Scientist: This site on the Lsr2 protein from Nocardioides mixes large aromatic rings on loops with charged side chains on a strand. How does a small protein cover the rings while giving the charges suitable partners? Our candidate is a helical minibinder of 67 residues.

The target sequence is MSGRRFDHGELNIPGRLKNLDREIDRHLAEQAREGRKQARLDIAQRKADREAEKAAEAARVKFTAADLADAIAVRDRWGWHRVARVSAKSVTVETAYSWTERIPLANVLEAKP

The starting binder is SKSLKMKVFKEAARKLREAGIPVDEKELMRIVTMVIKRHPEIDSVDDLASKVATTYARRYARRKAAQ

Backbone model:
């Protein structure tokens, strides 16, 4: 019985397992490299987004005291506030409490006459 | 300056307590320090204390809403 030709012994099983292990290791290394590349691209995208937001805020036309002279309310990032008075560099607004607060004109997003 | 921080702290605490807001003195002092640092152009105790009190009250309201 020449079983070598008709069993899986004709295949170099230890050599095939070594080749398969090397192929798996190469695929895992490629996946790790692609993951690091994607992570770098994601970081770069977030940085670009932050720079674009910073540039858009710098380019945003800011209110002047004259623009707000007749305003009864202004909106900042916290919401709408009733105007108590307008100064050259700030607007004084009412709060939900017994005191007022000064908001820089640059922080005013919208005004209501 | 330690004198300015203490004056602003006392006035902010007074505003908050009159509004019925419990004062955590460690948190209030942290906010006093932050506001003074961010606003070197403001030397009025009342203006600084108003910013501090508003900031503290806003954070307090946010914490209560999260409970």
């Amino acid at each position: 019985m020449s079983g070598r030709r008709f069993d899986h012994g004709e295949l170099n099983i230890p050599g095939r397992l070594k080749n398969l292990d090397r192929e798996i290791d190469r695929h895992l290394a490629e996946q790790a490299r692609e993951g690091r590349k994607q992570a770098r691209l994601d970081i770069a995208q977030r940085k670009a987004d932050r720079e674009a937001e910073k540039a858009a805020e710098a380019a945003r036309v800011k209110f002047t005291a004259a623009d707000l002279a007749d305003a009864i309310a202004v909106r900042d990032r916290w919401g709408w506030h009733r105007v108590a008075r307008v100064s050259a560099k700030s607007v004084t607004v009412e709060t939900a409490y017994s005191w007022t607060e000064r908001i820089p004109l640059a922080n005013v997003l919208e005004a209501k006459p | 300056s330690k004198s300015l921080k203490m004056k602003v702290f006392k006035e902010a605490a007074r505003k908050l307590r009159e509004a019925g807001i419990p004062v955590d003195e460690k948190e209030l002092m942290r906010i006093v320090t932050m506001v003074i640092k961010r606003h070197p152009e403001i030397d009025s105790v009342d203006d600084l204390a108003s910013k501090v009190a508003t900031t503290y009250a806003r954070r307090y309201a946010r914490r209560k809403a999260a409970q």

Colleague: Every effect on binding here is a computational judgement of the interface, and the structures too are computed rather than measured. Each mutant is compared with the template, meaning the best design so far.

Scientist: Take L16S, in binder helix 1. The leucine only grazes the target's W99. What happens with serine?

Colleague: Predicted binding is essentially unchanged, and the template stays. S16 has no lasting contact with the target, while binder D47 now rests against target R102. The leucine's light touch on the ring probably contributes little.

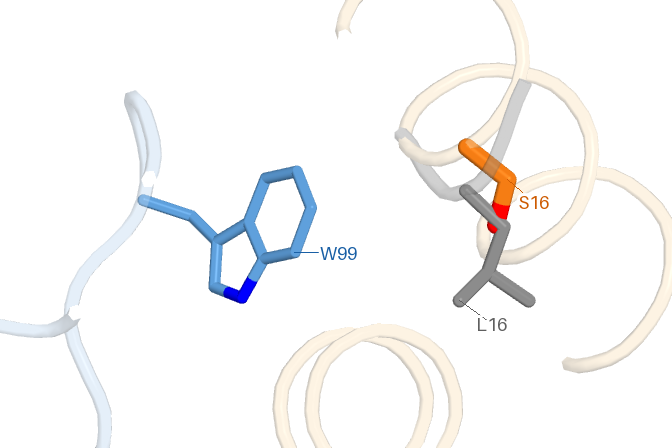
L16S is shown with target W99, with the old side chain gray, the new one orange and the target's residues blue. Only one of the repeated predictions is pictured each time, with dashes for its possible hydrogen bonds; the text goes by what most predictions agree on, which may be fewer bonds.

Scientist: M34E puts a negative charge in binder helix 2, where the methionine has no stable contact with the target. Does it matter?

Colleague: The mutant ranks about level and is not kept. The glutamate finds no partner either, though binder D47 again settles against target R102. This position seems too far from the target for its charge to count.

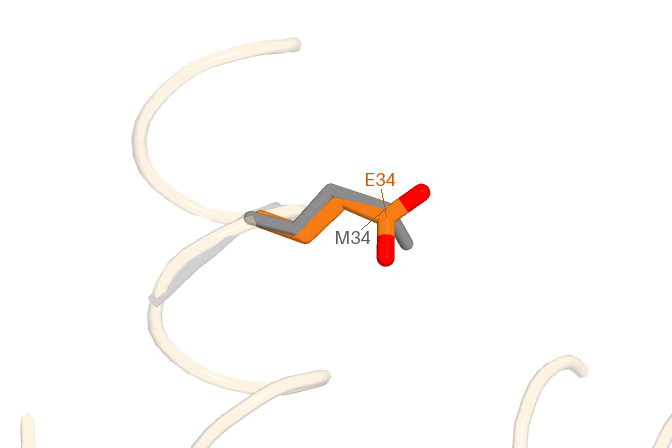
M34E is shown with the old binder laid onto the new pose and no target residue near enough to draw.

Scientist: In helix 3, binder S50 lightly brushes target W99 and T100. What about S50M?

Colleague: Computed binding goes down. The prediction cannot place this mutant reliably, so there are no new contacts to read. Serine is small and polar, and a long, greasy methionine may not fit so close to the target loop.

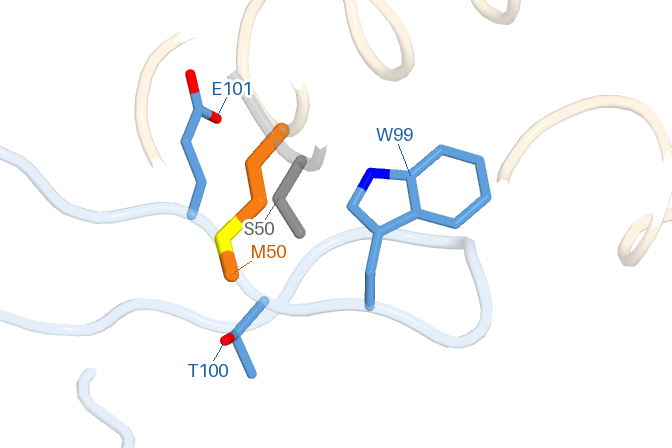
S50M is shown with target W99, T100 and E101.

Scientist: One turn along, binder A53 lies against target W99. How does A53N fare?

Colleague: It comes out behind in the prediction, with no dependable binding geometry. My inference is that alanine's methyl group suits the indole ring, whereas asparagine adds bulk and an amide that is costly to bury without hydrogen bond partners.

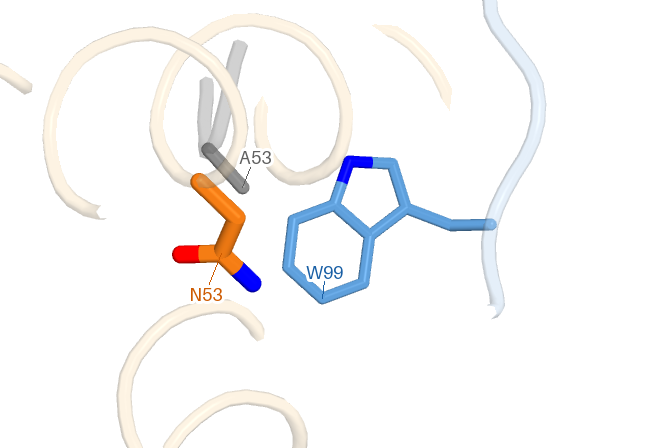
A53N is shown beside target W99.

Scientist: R58M removes a charge from binder helix 3 but keeps a long side chain. The arginine leans on target W78. What follows?

Colleague: Predicted binding hardly moves, so the template keeps arginine. M58 lies against target Y97 instead, and trading one aromatic neighbour for another may roughly cancel out.

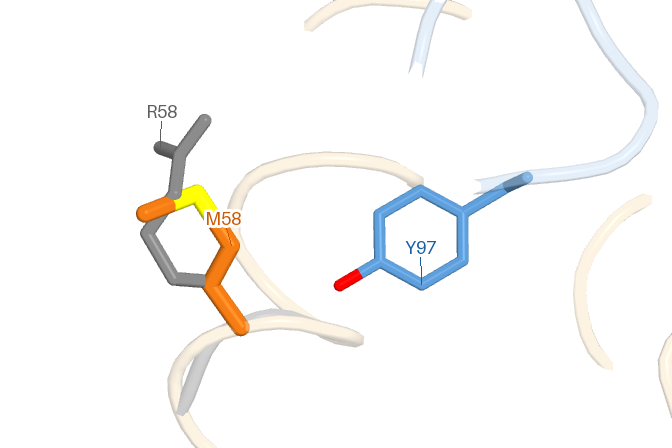
R58M is shown with target Y97, with the old binder laid onto the new pose.

Scientist: Back at binder L16, with its faint contact to target W99, what does L16F do?

Colleague: It ranks worse, and its placement on the target is uncertain. Since serine is tolerated here, the position apparently has little need for bulk and limited room for it. A rigid ring could crowd W99 or the binder's own helices.

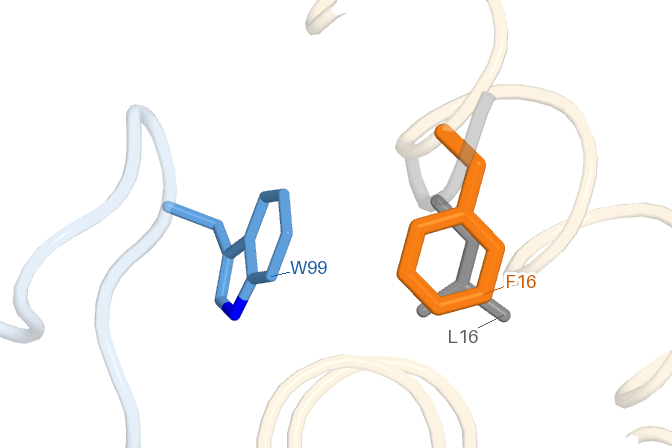
L16F is shown beside target W99.

Scientist: Binder A19, also in helix 1, sits against target W99. Suppose it becomes aromatic, as A19Y?

Colleague: Computed binding drops sharply, and no trustworthy arrangement of the complex emerges. Aromatic rings can stack when they have room, but this tyrosine probably takes up space that the target loop needs.

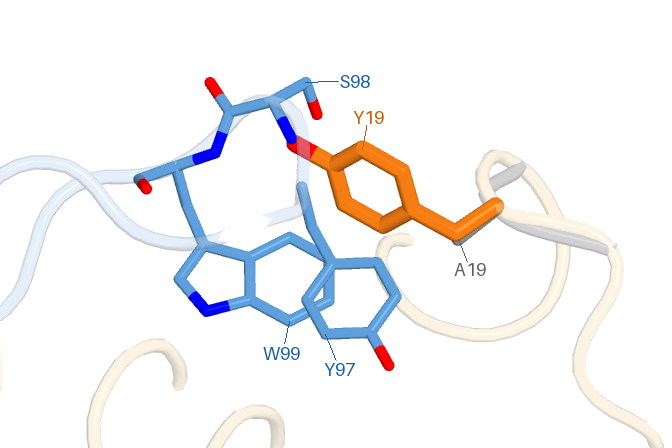
A19Y is shown with target Y97, S98 and W99, with the mutant laid onto the template's pose.

Scientist: And A19I, which offers target W99 a branched aliphatic group in place of that methyl?

Colleague: It underperforms badly in silico, again without a reliable placement. Two chemically different large residues both fall far behind, which points to size as the problem. Alanine likely lets helix 1 approach the tryptophan closely.

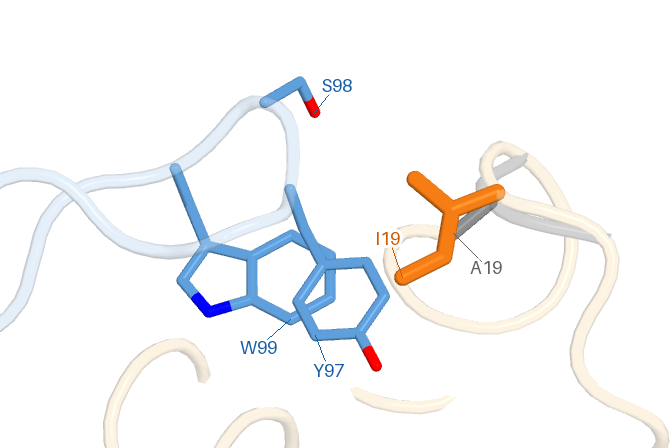
A19I is shown with target Y97, S98 and W99, with the mutant laid onto the template's pose.

Scientist: S50F puts a ring where the binder's serine just skims target W99 and T100. How does that rank?

Colleague: It ranks far worse, and the prediction does not settle on a bound position. Methionine also loses ground here, so space is probably tight, and a stiff phenyl ring would have fewer ways to move aside than a flexible chain.

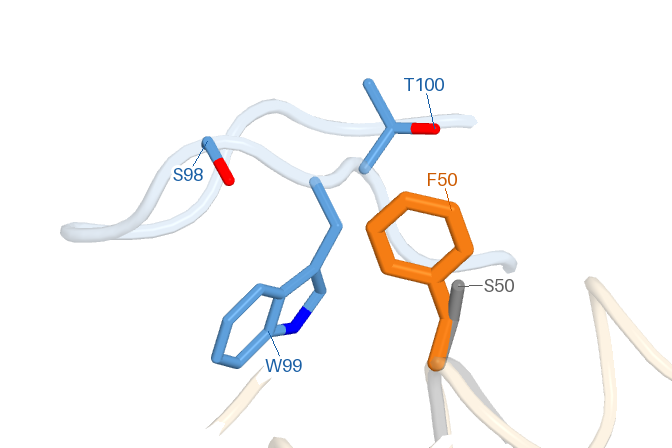
S50F is shown with target S98, W99 and T100, with the mutant laid onto the template's pose.

Scientist: In helix 3, binder A57 rests on target Y97. What is the result of A57E?

Colleague: Predicted binding is greatly reduced, and the complex is too uncertain to describe. The likely cost is pushing a larger, charged group into a snug aromatic contact, where it would shed water with no compensating charge.

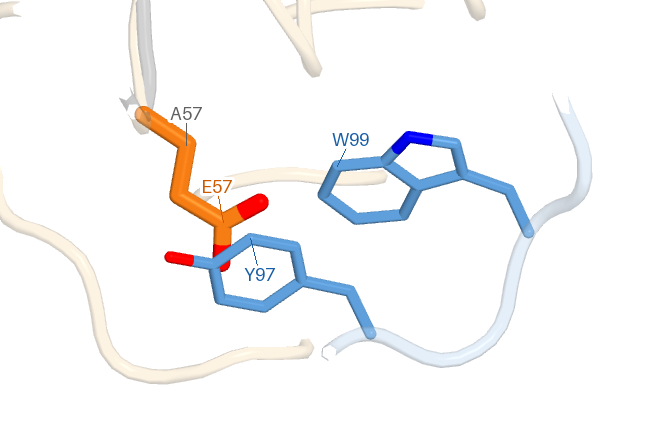
A57E is shown with target Y97 and W99, with the mutant laid onto the template's pose.

Scientist: Binder H39 lies in the loop after helix 2 and makes no consistent contact with the target. What does H39N change?

Colleague: Computed binding stays about where it is, so the starting design remains the template. The asparagine does not engage the target either. Binder D47 lies against target R102, as in some other level mutants, so that contact alone seems insufficient to move the ranking.

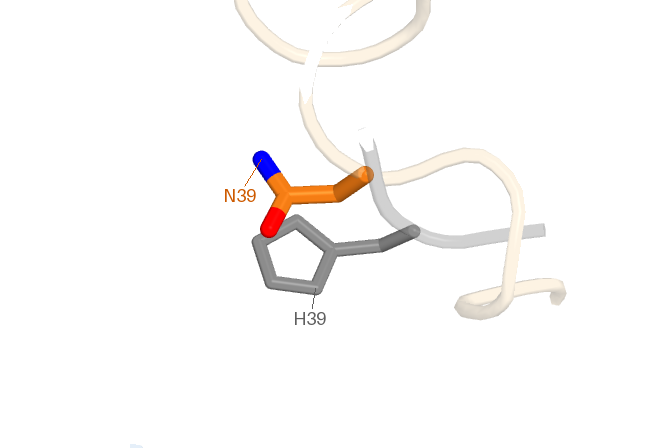
H39N is shown with no target residue close enough to draw.

Scientist: R58Q replaces the binder arginine that leans on target W78 with a shorter, neutral amide. What happens?

Colleague: It comes out ahead in the prediction and becomes the template. Q58 itself only grazes target Y97, but contacts appear elsewhere. Binder E41 hydrogen bonds to target N107, and binder D47 and S50 rest against target R102 and E101, respectively. Glutamine may let the binder seat itself a little differently. Charge removal alone is an unlikely explanation, since methionine removes the same charge without benefit.

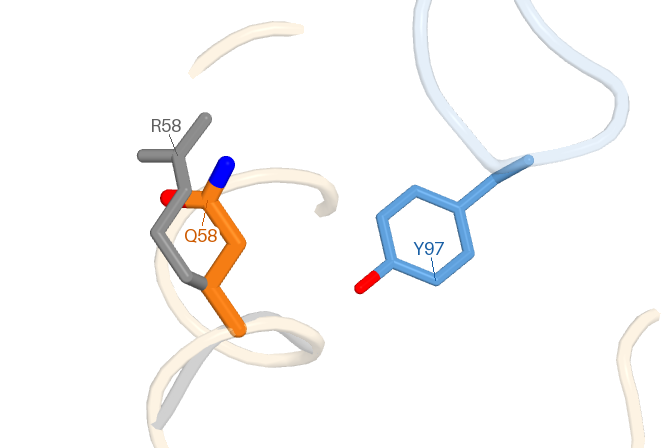
R58Q is shown with target Y97, with the old binder laid onto the new pose.

Scientist: In this template, binder T54 hydrogen bonds to target W99 and E101 from helix 3. What about T54P?

Colleague: Computed binding falls steeply, leaving no credible model of the complex. Proline lacks both threonine's hydroxyl and the backbone NH that a helix relies on. It probably removes the hydrogen bonds and distorts helix 3, though this mutant cannot separate the two effects.

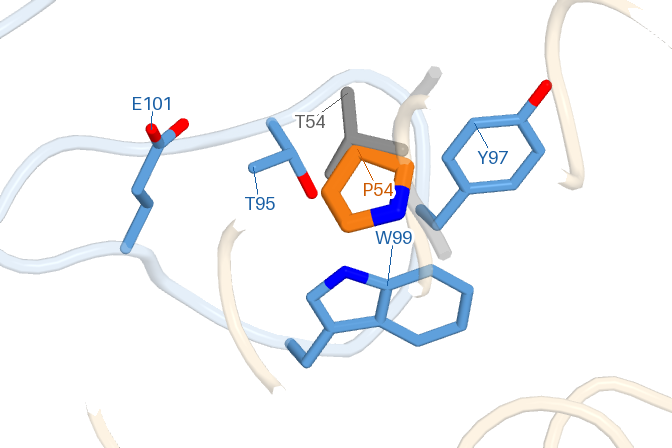
T54P is shown with target T95, Y97, W99 and E101.

Scientist: Binder K51, also in helix 3, lies against target E101 and forms a salt bridge with it. K51R keeps the positive charge. Does it make a difference?

Colleague: Predicted binding is improved, and the substitution joins R58Q in the template. R51 hydrogen bonds to the backbone of target R102, while the contacts with E101 are not seen. Arginine's broad guanidinium group offers hydrogen bonds in several directions, which may suit this strand. The starting design's lysine reaches the same backbone, however, so the contacts explain the gain only partly.

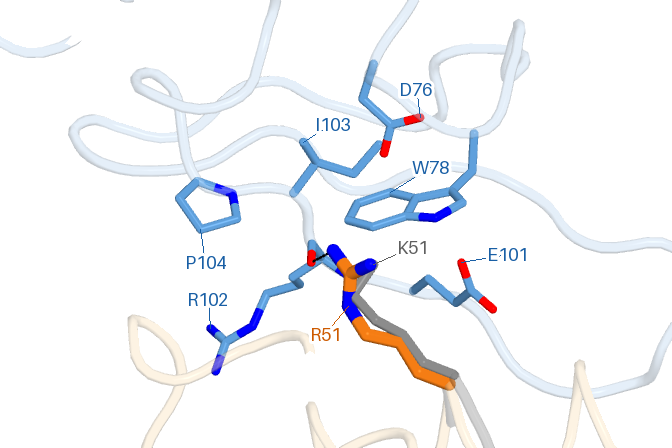
K51R is shown with target D76, W78, E101, R102, I103 and P104.

Scientist: One turn earlier, binder D47 rests on target R102 and pairs with its charge. How does D47Q fare?

Colleague: It comes out far behind in the prediction. Q47 still touches R102, but the salt bridge is gone, as are the contacts of binder E41 with target N107 and binder S50 with target E101. The charge pair likely anchors this end of helix 3 in a way that a longer, neutral side chain cannot.

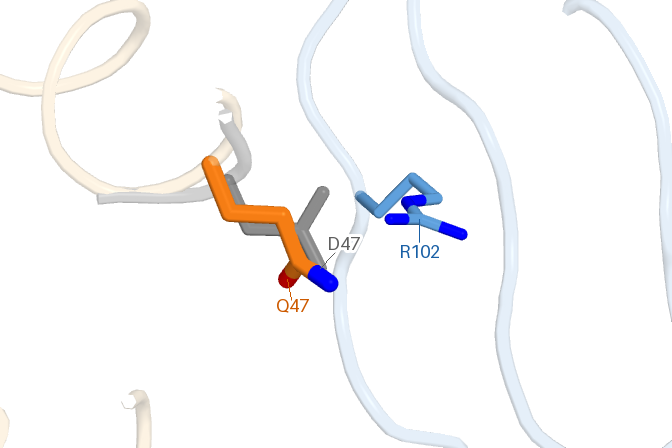
D47Q is shown beside target R102.

Scientist: In the current template, the binder's loop residue H39 sits against target W78. What follows from H39A?

Colleague: It outperforms the template in silico and is carried forward. A39 still meets W78. Binder R38 gains hydrogen bonds with target R77, involving the backbone of each, and binder E41 forms a salt bridge with R77. In exchange, binder R51 loses its bond to the target R102 backbone, and target Y97 loses its contact with binder T54 and a hydrogen bond with the backbone of binder Q58. The smaller side chain probably lets the two loops draw closer. H39N belongs to an earlier template, where this position is out of contact, so the two substitutions are not directly comparable.

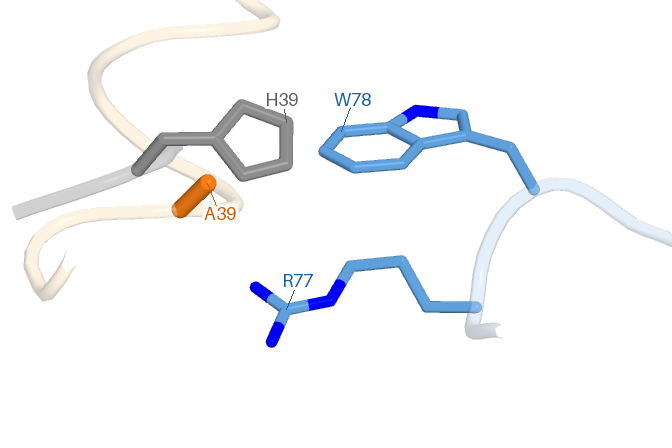
H39A is shown with target R77 and W78.

Scientist: Binder R51 now lies against target W78 and E101, with a salt bridge to the glutamate. What does restoring lysine, as R51K, do in this setting?

Colleague: Predicted binding is reduced, so arginine stays. K51 forms salt bridges with target D76 and E101 and still touches W78, and binder E41 comes to rest on target N107. However, the close packing against E101 is gone, and binder R38 loses its hydrogen bond to the target R77 backbone. Arginine leads in both settings, which suggests that its shape matters more than an extra charge pair.

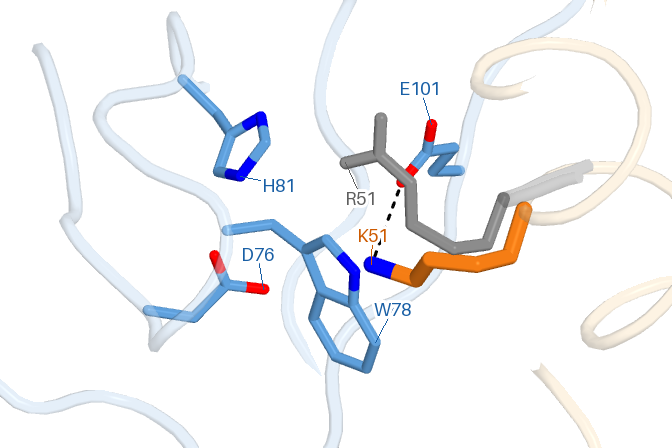
R51K is shown with target D76, W78, H81 and E101.

Scientist: A53V keeps the binder residue that lies on target W99 nonpolar, while adding two methyl groups. What is the outcome?

Colleague: It ranks far worse, and the binder cannot be positioned with any certainty. Polar asparagine and nonpolar valine both fall behind, so room beside the indole is the likely limit. Valine's branching near the backbone may also strain the helix.

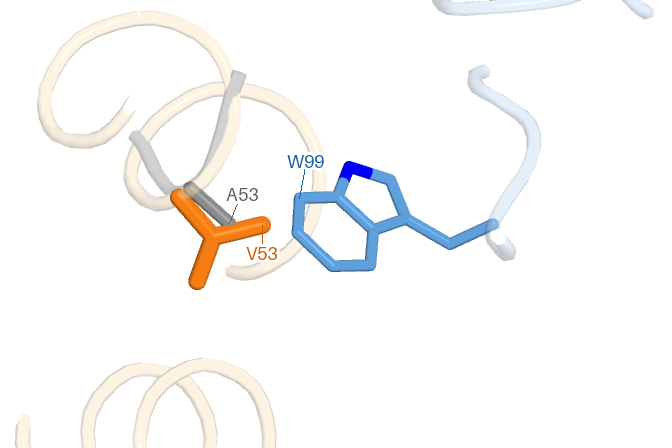
A53V is shown beside target W99.

Scientist: Which design is best overall?

Colleague: The one carrying R58Q, K51R and H39A. It ranks far better than the start, and its interface is predicted with confidence.

Its sequence is SKSLKMKVFKEAARKLREAGIPVDEKELMRIVTMVIKRAPEIDSVDDLASRVATTYAQRYARRKAAQ

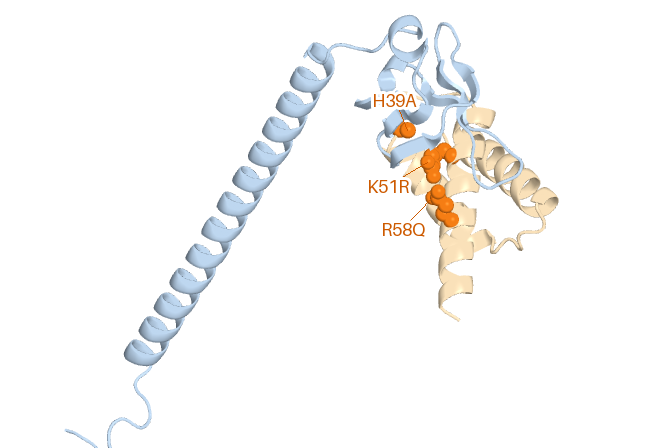
The whole final complex is shown with the target pale blue, the binder pale orange and the side chains changed by H39A, K51R and R58Q as orange spheres.

Scientist: So what does this target want from a binder?

Colleague: The predictions favor small side chains around its aromatic rings. That means alanine at binder positions 19, 53 and 57, facing the target's Y97 and W99 loop, with binder K15 also lying on W99. Binder S50 and T54 supply small polar groups, hydrogen bonding along target W99 to E101.

They also favor matched charges, with binder D47 against target R102 and arginine rather than lysine at 51 against target E101. At the other target loop, binder A39 meets W78 while binder R38 and E41 engage R77, although those two are never varied. Glutamine is preferred at 58 despite little direct contact.

The things to avoid are added bulk at binder positions 16, 19, 50 and 53, glutamate at 57, proline at 54, and loss of the negative charge at 47.